The target is an ester cyclase from Alphaproteobacteria.

Target sequence: MTITENKKTLAAVLDNIWSKGDVASVDRYVHPTYTIFHDPGDPFDGQTLDLDGYKHRLITSRHPFPDQAFTVVDMIGEGDKVATSWTWQATHMADFPGFPASKKPVKMSGLTIYSFKDGKVCGHWQMVNRLGVYQQLQANAEHLQPGK

Starting binder: SDLRERARERLREALRRARRLLREAVESGEISESDADRFLRRMRRFLRSNGYDDFEDGPDGGDDDSFKAAYLLYIFVTLFAEYIELITEERRR

The predicted pose of the binder on its target:
């Protein structure tokens, strides 16, 4: 697969699967063996998922943030890898542990290197500022139920 | 299934780490005992509403809600642990 083709596939992964939650399209874009090479704070960090596991992770991580959306800032490809910088925004709509649904916005950004095999994504290496998300969830909860 | 058990194992590891770090932060004065108790109560409440009892395994079966609880709690507990480490490290220099 060319770098241009891999970038198109990655854009569809970020938009159709992650931003829109289209579980049915996972089989089209995601390789049956998917390795999370690095994703600190994710329970499957350093592990390999099959398609069922990928789908369960997708559904579960989106549950508190059903309107989440990724915006690609940049994509850089070489060989079988595409690196992307992105921003993410959502509304906190379902209970997250320690934080009842606030209905307020949450934002984050990150950088992910995706690996490709047979024209499908087969893994990633990711850094995200999860502490910034935690601080936003905490601040939003304080405004929702002061003194609780 | 295997996926659910993998998530539960990671959650148990994260909870042990977070309890240790929380205890240390209370002893150092970074977090009050009442704030630590409030955090633990919120965490236990979430676990119970999802079939877990005091950080033990939840109900048996292929329940997607059980996987959801383990996955989201791991993320929360890990974020909390990182936050505690950050404020404690700044104090020690």
């Amino acid at each position: 697969m060319t770098i241009t083709e891999n970038k198109k596939t990655l854009a569809a992964v970020l938009d159709n699967i992650w931003s829109k939650g289209d579980v049915a399209s996972v089989d089209r874009y995601v390789h049956p063996t998917y390795t999370i090479f690095h994703d600190p704070g994710d329970p499957f960090d350093g592990q390999t998922l099959d398609l069922d596991g990928y789908k369960h992770r997708l559904i579960t991580s989106r549950h508190p943030f059903p309107d989440q959306a990724f915006t690609v800032v940049d994509m850089i490809g070489e060989g079988d890898k595409v690196a992307t910088s992105w921003t993410w925004q959502a509304t906190h709509m379902a209970d997250f542990p320690g934080f009842p649904a606030s209905k307020k916005p949450v934002k984050m950004s990150g950088l992910t290197i995706y690996s490709f095999k047979d024209g499908k994504v087969c893994g990633h290496w990711q850094m995200v500022n999860r502490l910034g998300v935690y601080q936003q969830l905490q601040a939003n909860a304080e405004h929702l139920q002061p003194g609780k | 299934s295997d996926l659910r058990e993998r998530a539960r194992e990671r959650l148990r590891e994260a909870l042990r780490r977070a309890r240790r770090l929380l205890r240390e932060a209370v002893e150092s004065g970074e977090i009050s005992e009442s704030d630590a108790d409030r955090f633990l109560r919120r965490m236990r409440r979430f676990l119970r509403s999802n079939g877990y009892d005091d950080f033990e395994d939840g109900p048996d079966g292929g329940d997607d809600d059980s996987f959801k609880a383990a996955y989201l709690l791991y993320i929360f507990v890990t974020l909390f642990a990182e936050y505690i480490e950050l404020i404690t490290e700044e104090r020690r220099r």

Every structure and binding outcome here comes from computation rather than experiment.

R38K/D64P/F67H/F76Y is predicted to weaken binding sharply. In the starting binder, F67 lies against target F44, H56 and T60, F76 covers the target's F96–F99 loop, and D64 hydrogen-bonds to target H56; R38 has no steady contact. The mutant has no reliable pose, so any explanation is inference. Proline cannot make the aspartate's side-chain bond, and both phenylalanines become more polar where they meet largely nonpolar surface. The starting design remains the running best.

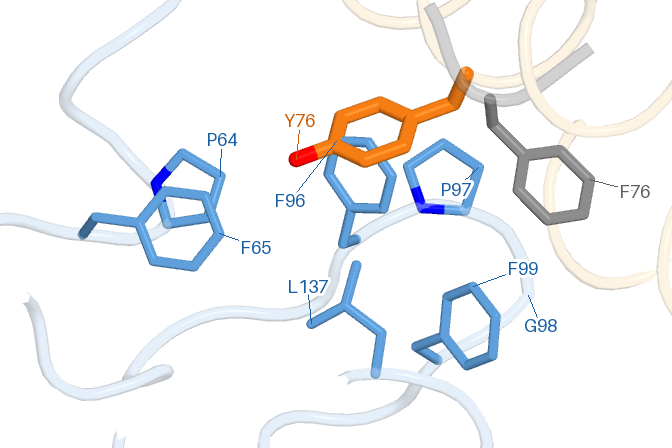
F76Y laid onto the earlier pose near target F96, P97, G98 and F99, with the old side chain gray, the new one orange and target residues blue. In every panel, a dashed line is a polar contact in that particular model; the discussion ignores those that don't recur across predictions.

N50W/Y74I/L79M leaves the design a weaker predicted binder. Binder Y74 normally spreads its ring over target G41, D42 and P43, L79 meets target R130 and Y134, and N50 has no steady partner. A short, branched isoleucine may cover that loop less well than tyrosine, but the mutant cannot be placed confidently and the three mutations cannot be separated.

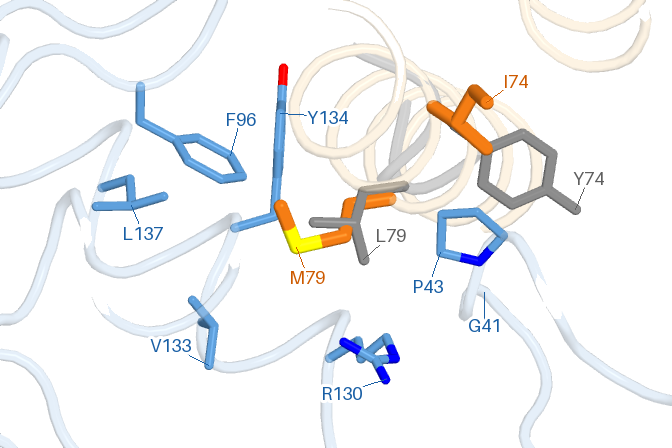
L79M and Y74I with target G41, P43, F96, R130 and Y134.

Versus the running best, R6K/F46V/F67E/F80N is probably a far weaker binder. No trustworthy pose emerges. F67E puts a charge where a ring sat against target F44, a likely penalty. Lysine may also fail to reproduce binder R6's hydrogen bonds to target Q47 and the T48 backbone. The other mutations shrink F46, which rests on target P97, and F80, which only grazes target Y134.

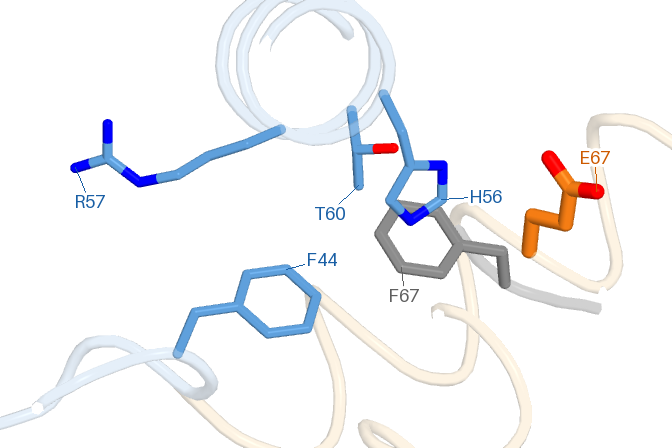
F67E with target F44, H56, R57 and T60.

The prediction for F46T/T78S is improved binding. On the binder's second helix, T46 keeps the old contact with target P97 and adds G98, while on the third helix S78 only brushes target G41, where threonine made firmer contact. A smaller residue at 46 may let the target loop settle closer, though neither mutation is tested alone. Both carry forward into the new running best.

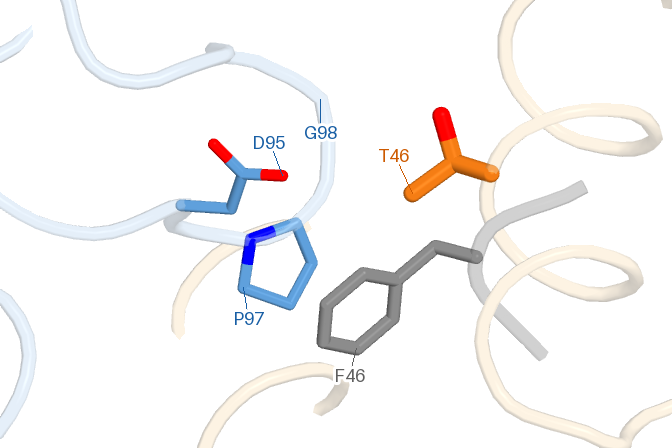
F46T with target D95, P97 and G98.

With the running best as the baseline, D64E/K68R/L72I/I87Y greatly lowers predicted affinity. Binder L72 sits between target T60 and the F96/P97 pair, K68 touches target T60 and hydrogen-bonds to H63, and D64 bonds to target H56. I87 has no steady contact. The mutant's pose is unresolved. The three interface swaps look conservative, but isoleucine branches closer to the backbone than leucine, and the longer glutamate and arginine could misplace their polar ends.

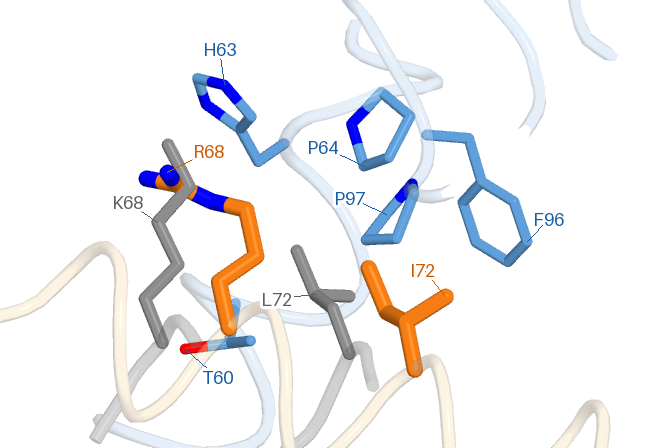
L72I and K68R with target T60, H63, P64, F96 and P97.

With F39Y/L73F/E82R/Y83F in place, the binder is expected to bind much worse. Binder F73 still touches target P97, as leucine did, and position 39 stays off the interface. However, F83 loses the tyrosine's contact with target Y134, R82 loses the glutamate's light touch on target R130 and L131, and binder R42 no longer bonds to the target G98 backbone. Arginine near target R130 could be repelled, helping to loosen this end of the third helix.

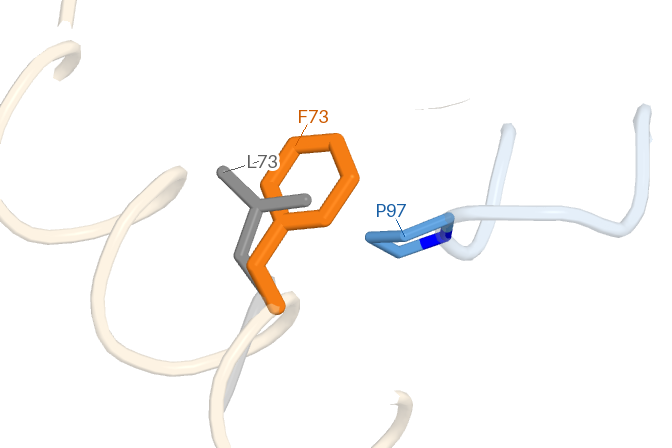
L73F with target P97.

E24R/K68A/L79M strengthens predicted binding. Binder M79 keeps target R130 and Y134 and also reaches F96, which suggests that a long, flexible, nonpolar side chain suits this gap. Binder F80 now rests on target Y134 too. Meanwhile, A68 gives up the bond to target H63 and scarcely meets T60, binder F67 also loses T60, and position 24 stays off the interface. The H63 bond thus appears dispensable, and L79M looks an unlikely cause of the earlier N50W/Y74I/L79M loss. All three mutations join the running best.

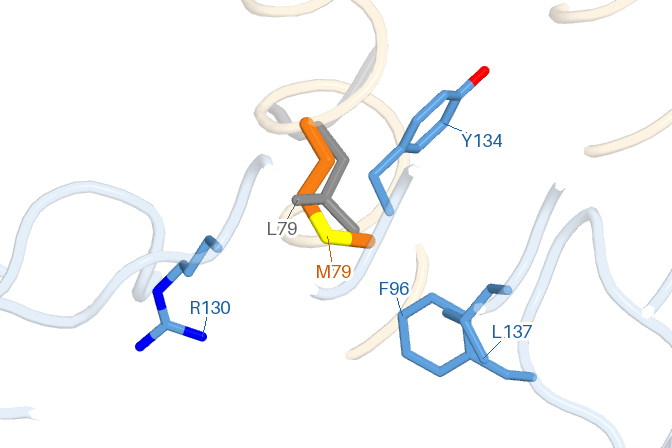
L79M with target F96, R130, Y134 and L137.

L3G/L72T/E82R makes for a far weaker binder in the prediction. Glycine removes the side chain with which binder L3 covers target F44, G53 and H56, and it tends to destabilize helices. Threonine is smaller and more polar than L72, so it probably fills the space between target T60, F96 and P97 poorly. E82 had only skimmed target L131. With no dependable pose, the blame cannot be divided.

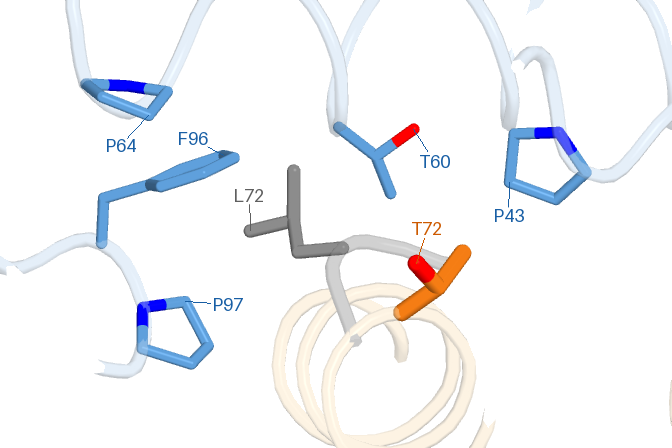
L72T with target P43, T60, P64, F96 and P97.

Against the running best, R42F/N50W/F80L/L86E is probably the stronger binder. Binder W50 spans target D95, F96 and P97, where asparagine touched only P97, and F42 trades arginine's backbone hydrogen bond for packing against target G98. L80 and E86 retain their predecessors' contacts with target Y134 and L131, respectively. Binder Y83 gains target L131 and Q138, and F76 picks up target F96. Broad rings plausibly suit the exposed proline and glycine of this loop, though the credit belongs to the set. All four are kept, and with N50W now tolerated too, suspicion for the earlier triple mutant falls on Y74I.

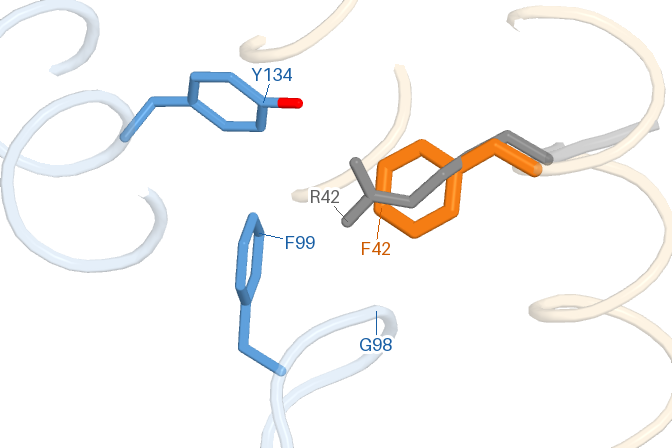
R42F with target G98, F99 and Y134.

The modelled result for A7L/R41E is essentially unaltered binding. On the first helix, L7 reaches target P43 and F44, where alanine hardly met F44. But binder L3 loses target H56 and R6 loses target F44, so the added bulk may simply redistribute the packing. Binder position 41 has no steady contact with either charge. The running best is unchanged.

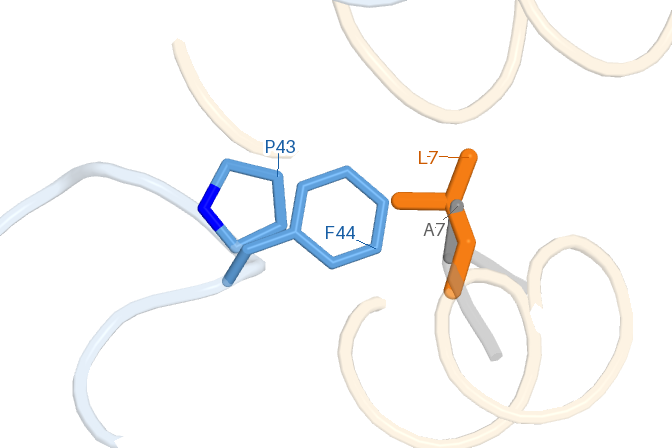
A7L with target P43 and F44.

Relative to the running best, L72H/E85Q lowers predicted affinity by a wide margin. The mutant lacks a credible pose. Since binder E85 has no steady target contact, the likelier cause is the polar histidine ring replacing leucine against target T60, F96 and P97.

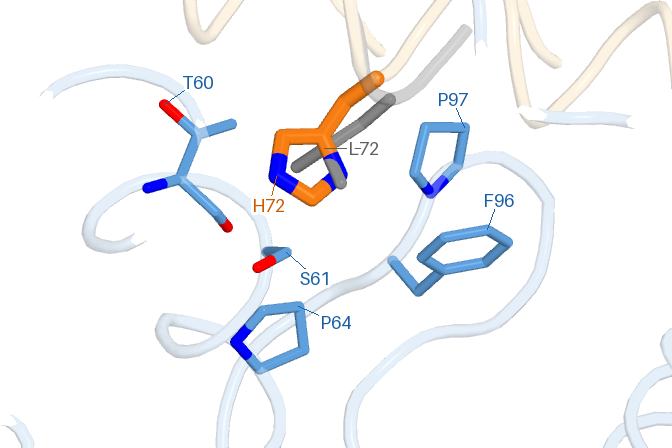
L72H laid onto the earlier pose near target T60, S61, P64, F96 and P97.

With L3M/R6M, the binder is expected to bind about as well as before. Binder M3 keeps target F44 and G53 and exchanges H56 for L49. M6 loses the hydrogen bonds to target Q47 and T48 but lies against F44 and Q47. Nonpolar contact can apparently stand in for those bonds, which may gain little over bonding to water. Neither mutation is carried forward.

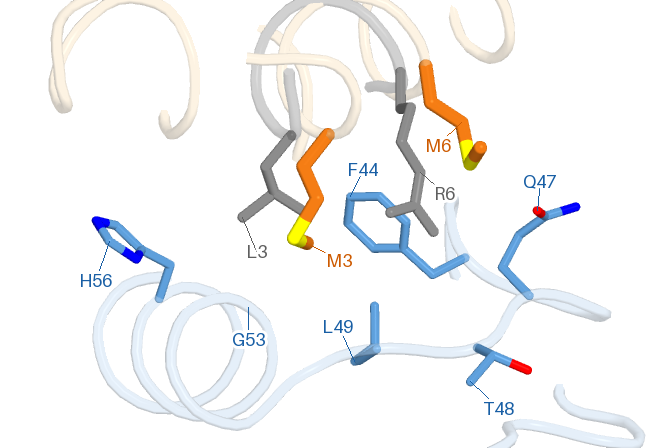
L3M and R6M with target F44, Q47, T48, L49, G53 and H56.

A7L/L72H weakens predicted binding. Binder H72 keeps leucine's partners, adds target P64 and hydrogen-bonds to the target T60 backbone, while binder I75 gains target P43. L7 again meets target P43 and F44, as binder L3 loses target G53 and H56 and R6 loses F44. Because A7L was part of a neutral pair, histidine is the main suspect. Its extra contacts do not explain the drop; the cost of shielding a polar ring from water might.

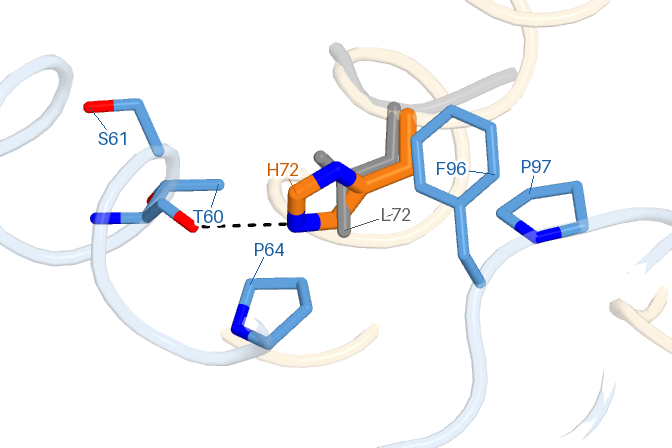
L72H with target T60, S61, P64, F96 and P97.

S32T/L72H/Y74I yields a weaker predicted binder. H72 makes the same contacts as in the previous mutant, and binder I75 again gains target P43. I74 holds only target P43, giving up G41 and D42, and binder Y71 loses its hydrogen bond to target D42. Binder R6 and T46 also lose target F44 and G98, respectively, while loop position 32 stays off the interface. This fits the idea that the target's G41–P43 stretch needs a broad ring, although L72H confounds the comparison.

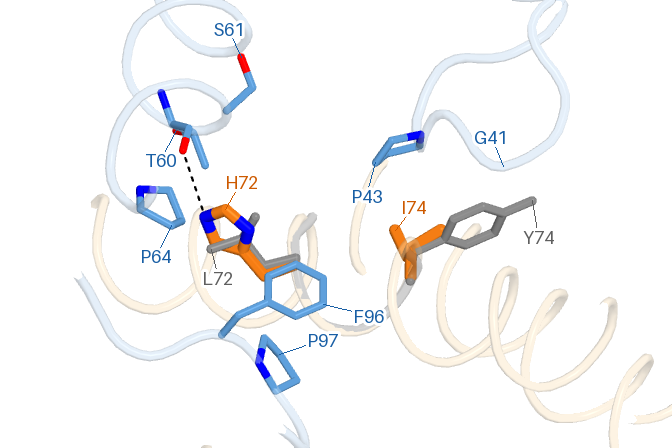
L72H and Y74I with target G41, P43, T60, P64, F96 and P97.

Compared with the running best, A68N/L72H/Y74I/E86D is probably a much weaker binder. It repeats the two suspect mutations, adds a polar group beside target T60, and shortens the binder side chain resting on target L131. Asparagine and aspartate also favor helices less than the residues they replace. Any of this could deepen the loss, but there is no convincing pose to check.

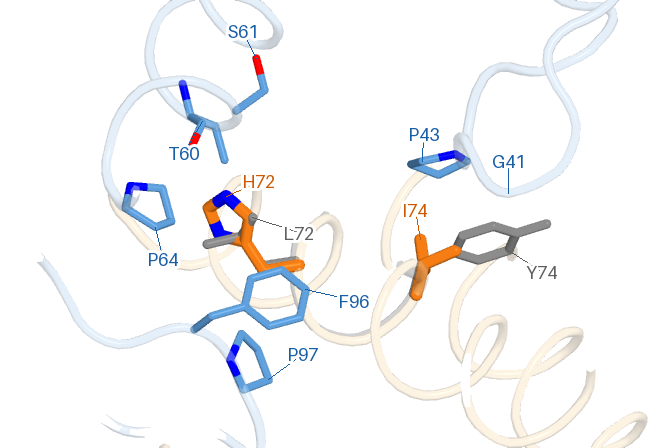
L72H and Y74I laid onto the earlier pose near target G41, P43, T60, F96 and P97.

The prediction for A7F/R10E/F67V/L72T is severely impaired binding. Binder R10 donates hydrogen bonds to the backbone of target P43 and D45, which glutamate cannot do, and the new negative charge would sit near that aspartate. F67V removes the ring against target F44 and H56, L72T again shrinks the leucine against target F96 and P97, and A7F may crowd target F44. The pose is uncertain, so these remain candidate causes.

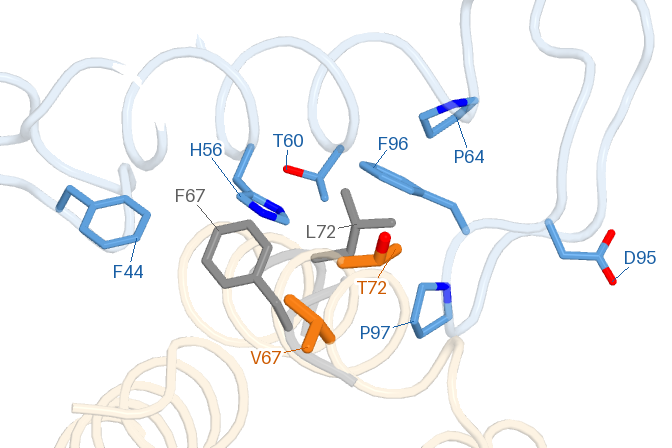
L72T and F67V with target F44, H56, T60, F96 and P97.

The best design overall is the one reached with R42F/N50W/F80L/L86E, which also carries F46T/T78S and E24R/K68A/L79M. It is predicted to bind far better than the start, with a confidently modelled interface.

Final binder: SDLRERARERLREALRRARRLLRRAVESGEISESDADRFLRFMRRTLRSWGYDDFEDGPDGGDDDSFAAAYLLYIFVSMLAEYIEEITEERRR

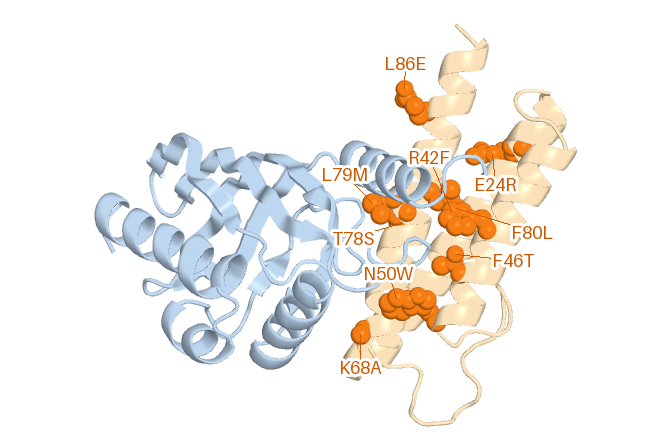
The whole final complex, with the target pale blue, the binder pale orange and side chains that differ from the start as orange spheres.

For this target, the predictions favor a mostly nonpolar third helix lying across two loops. At the target's G41–F44 loop, keep aromatics at binder 67, 71 and 74. Y71, never mutated here, hydrogen-bonds to target D42 and R57, and R10 supplies bonds to the loop's backbone. At the target's D95–F99 loop, they favor L72 and F76, supported from the second helix by F42, a small T46 and W50. Farther along, M79 bridges target F96 and the R130–Y134 stretch, while L80, E82, Y83 and E86 extend the interface along that target helix.

Binder positions 3, 6 and 7 accept other nonpolar side chains without predicted gain, and 68 can be small. Avoid polar or beta-branched replacements for L72, loss of the phenylalanine at 67 or the tyrosine at 74, and arginine at 82. Every mutant carrying one of these is predicted to bind worse, though each also carries other mutations, and the repeated evidence is strongest at 72.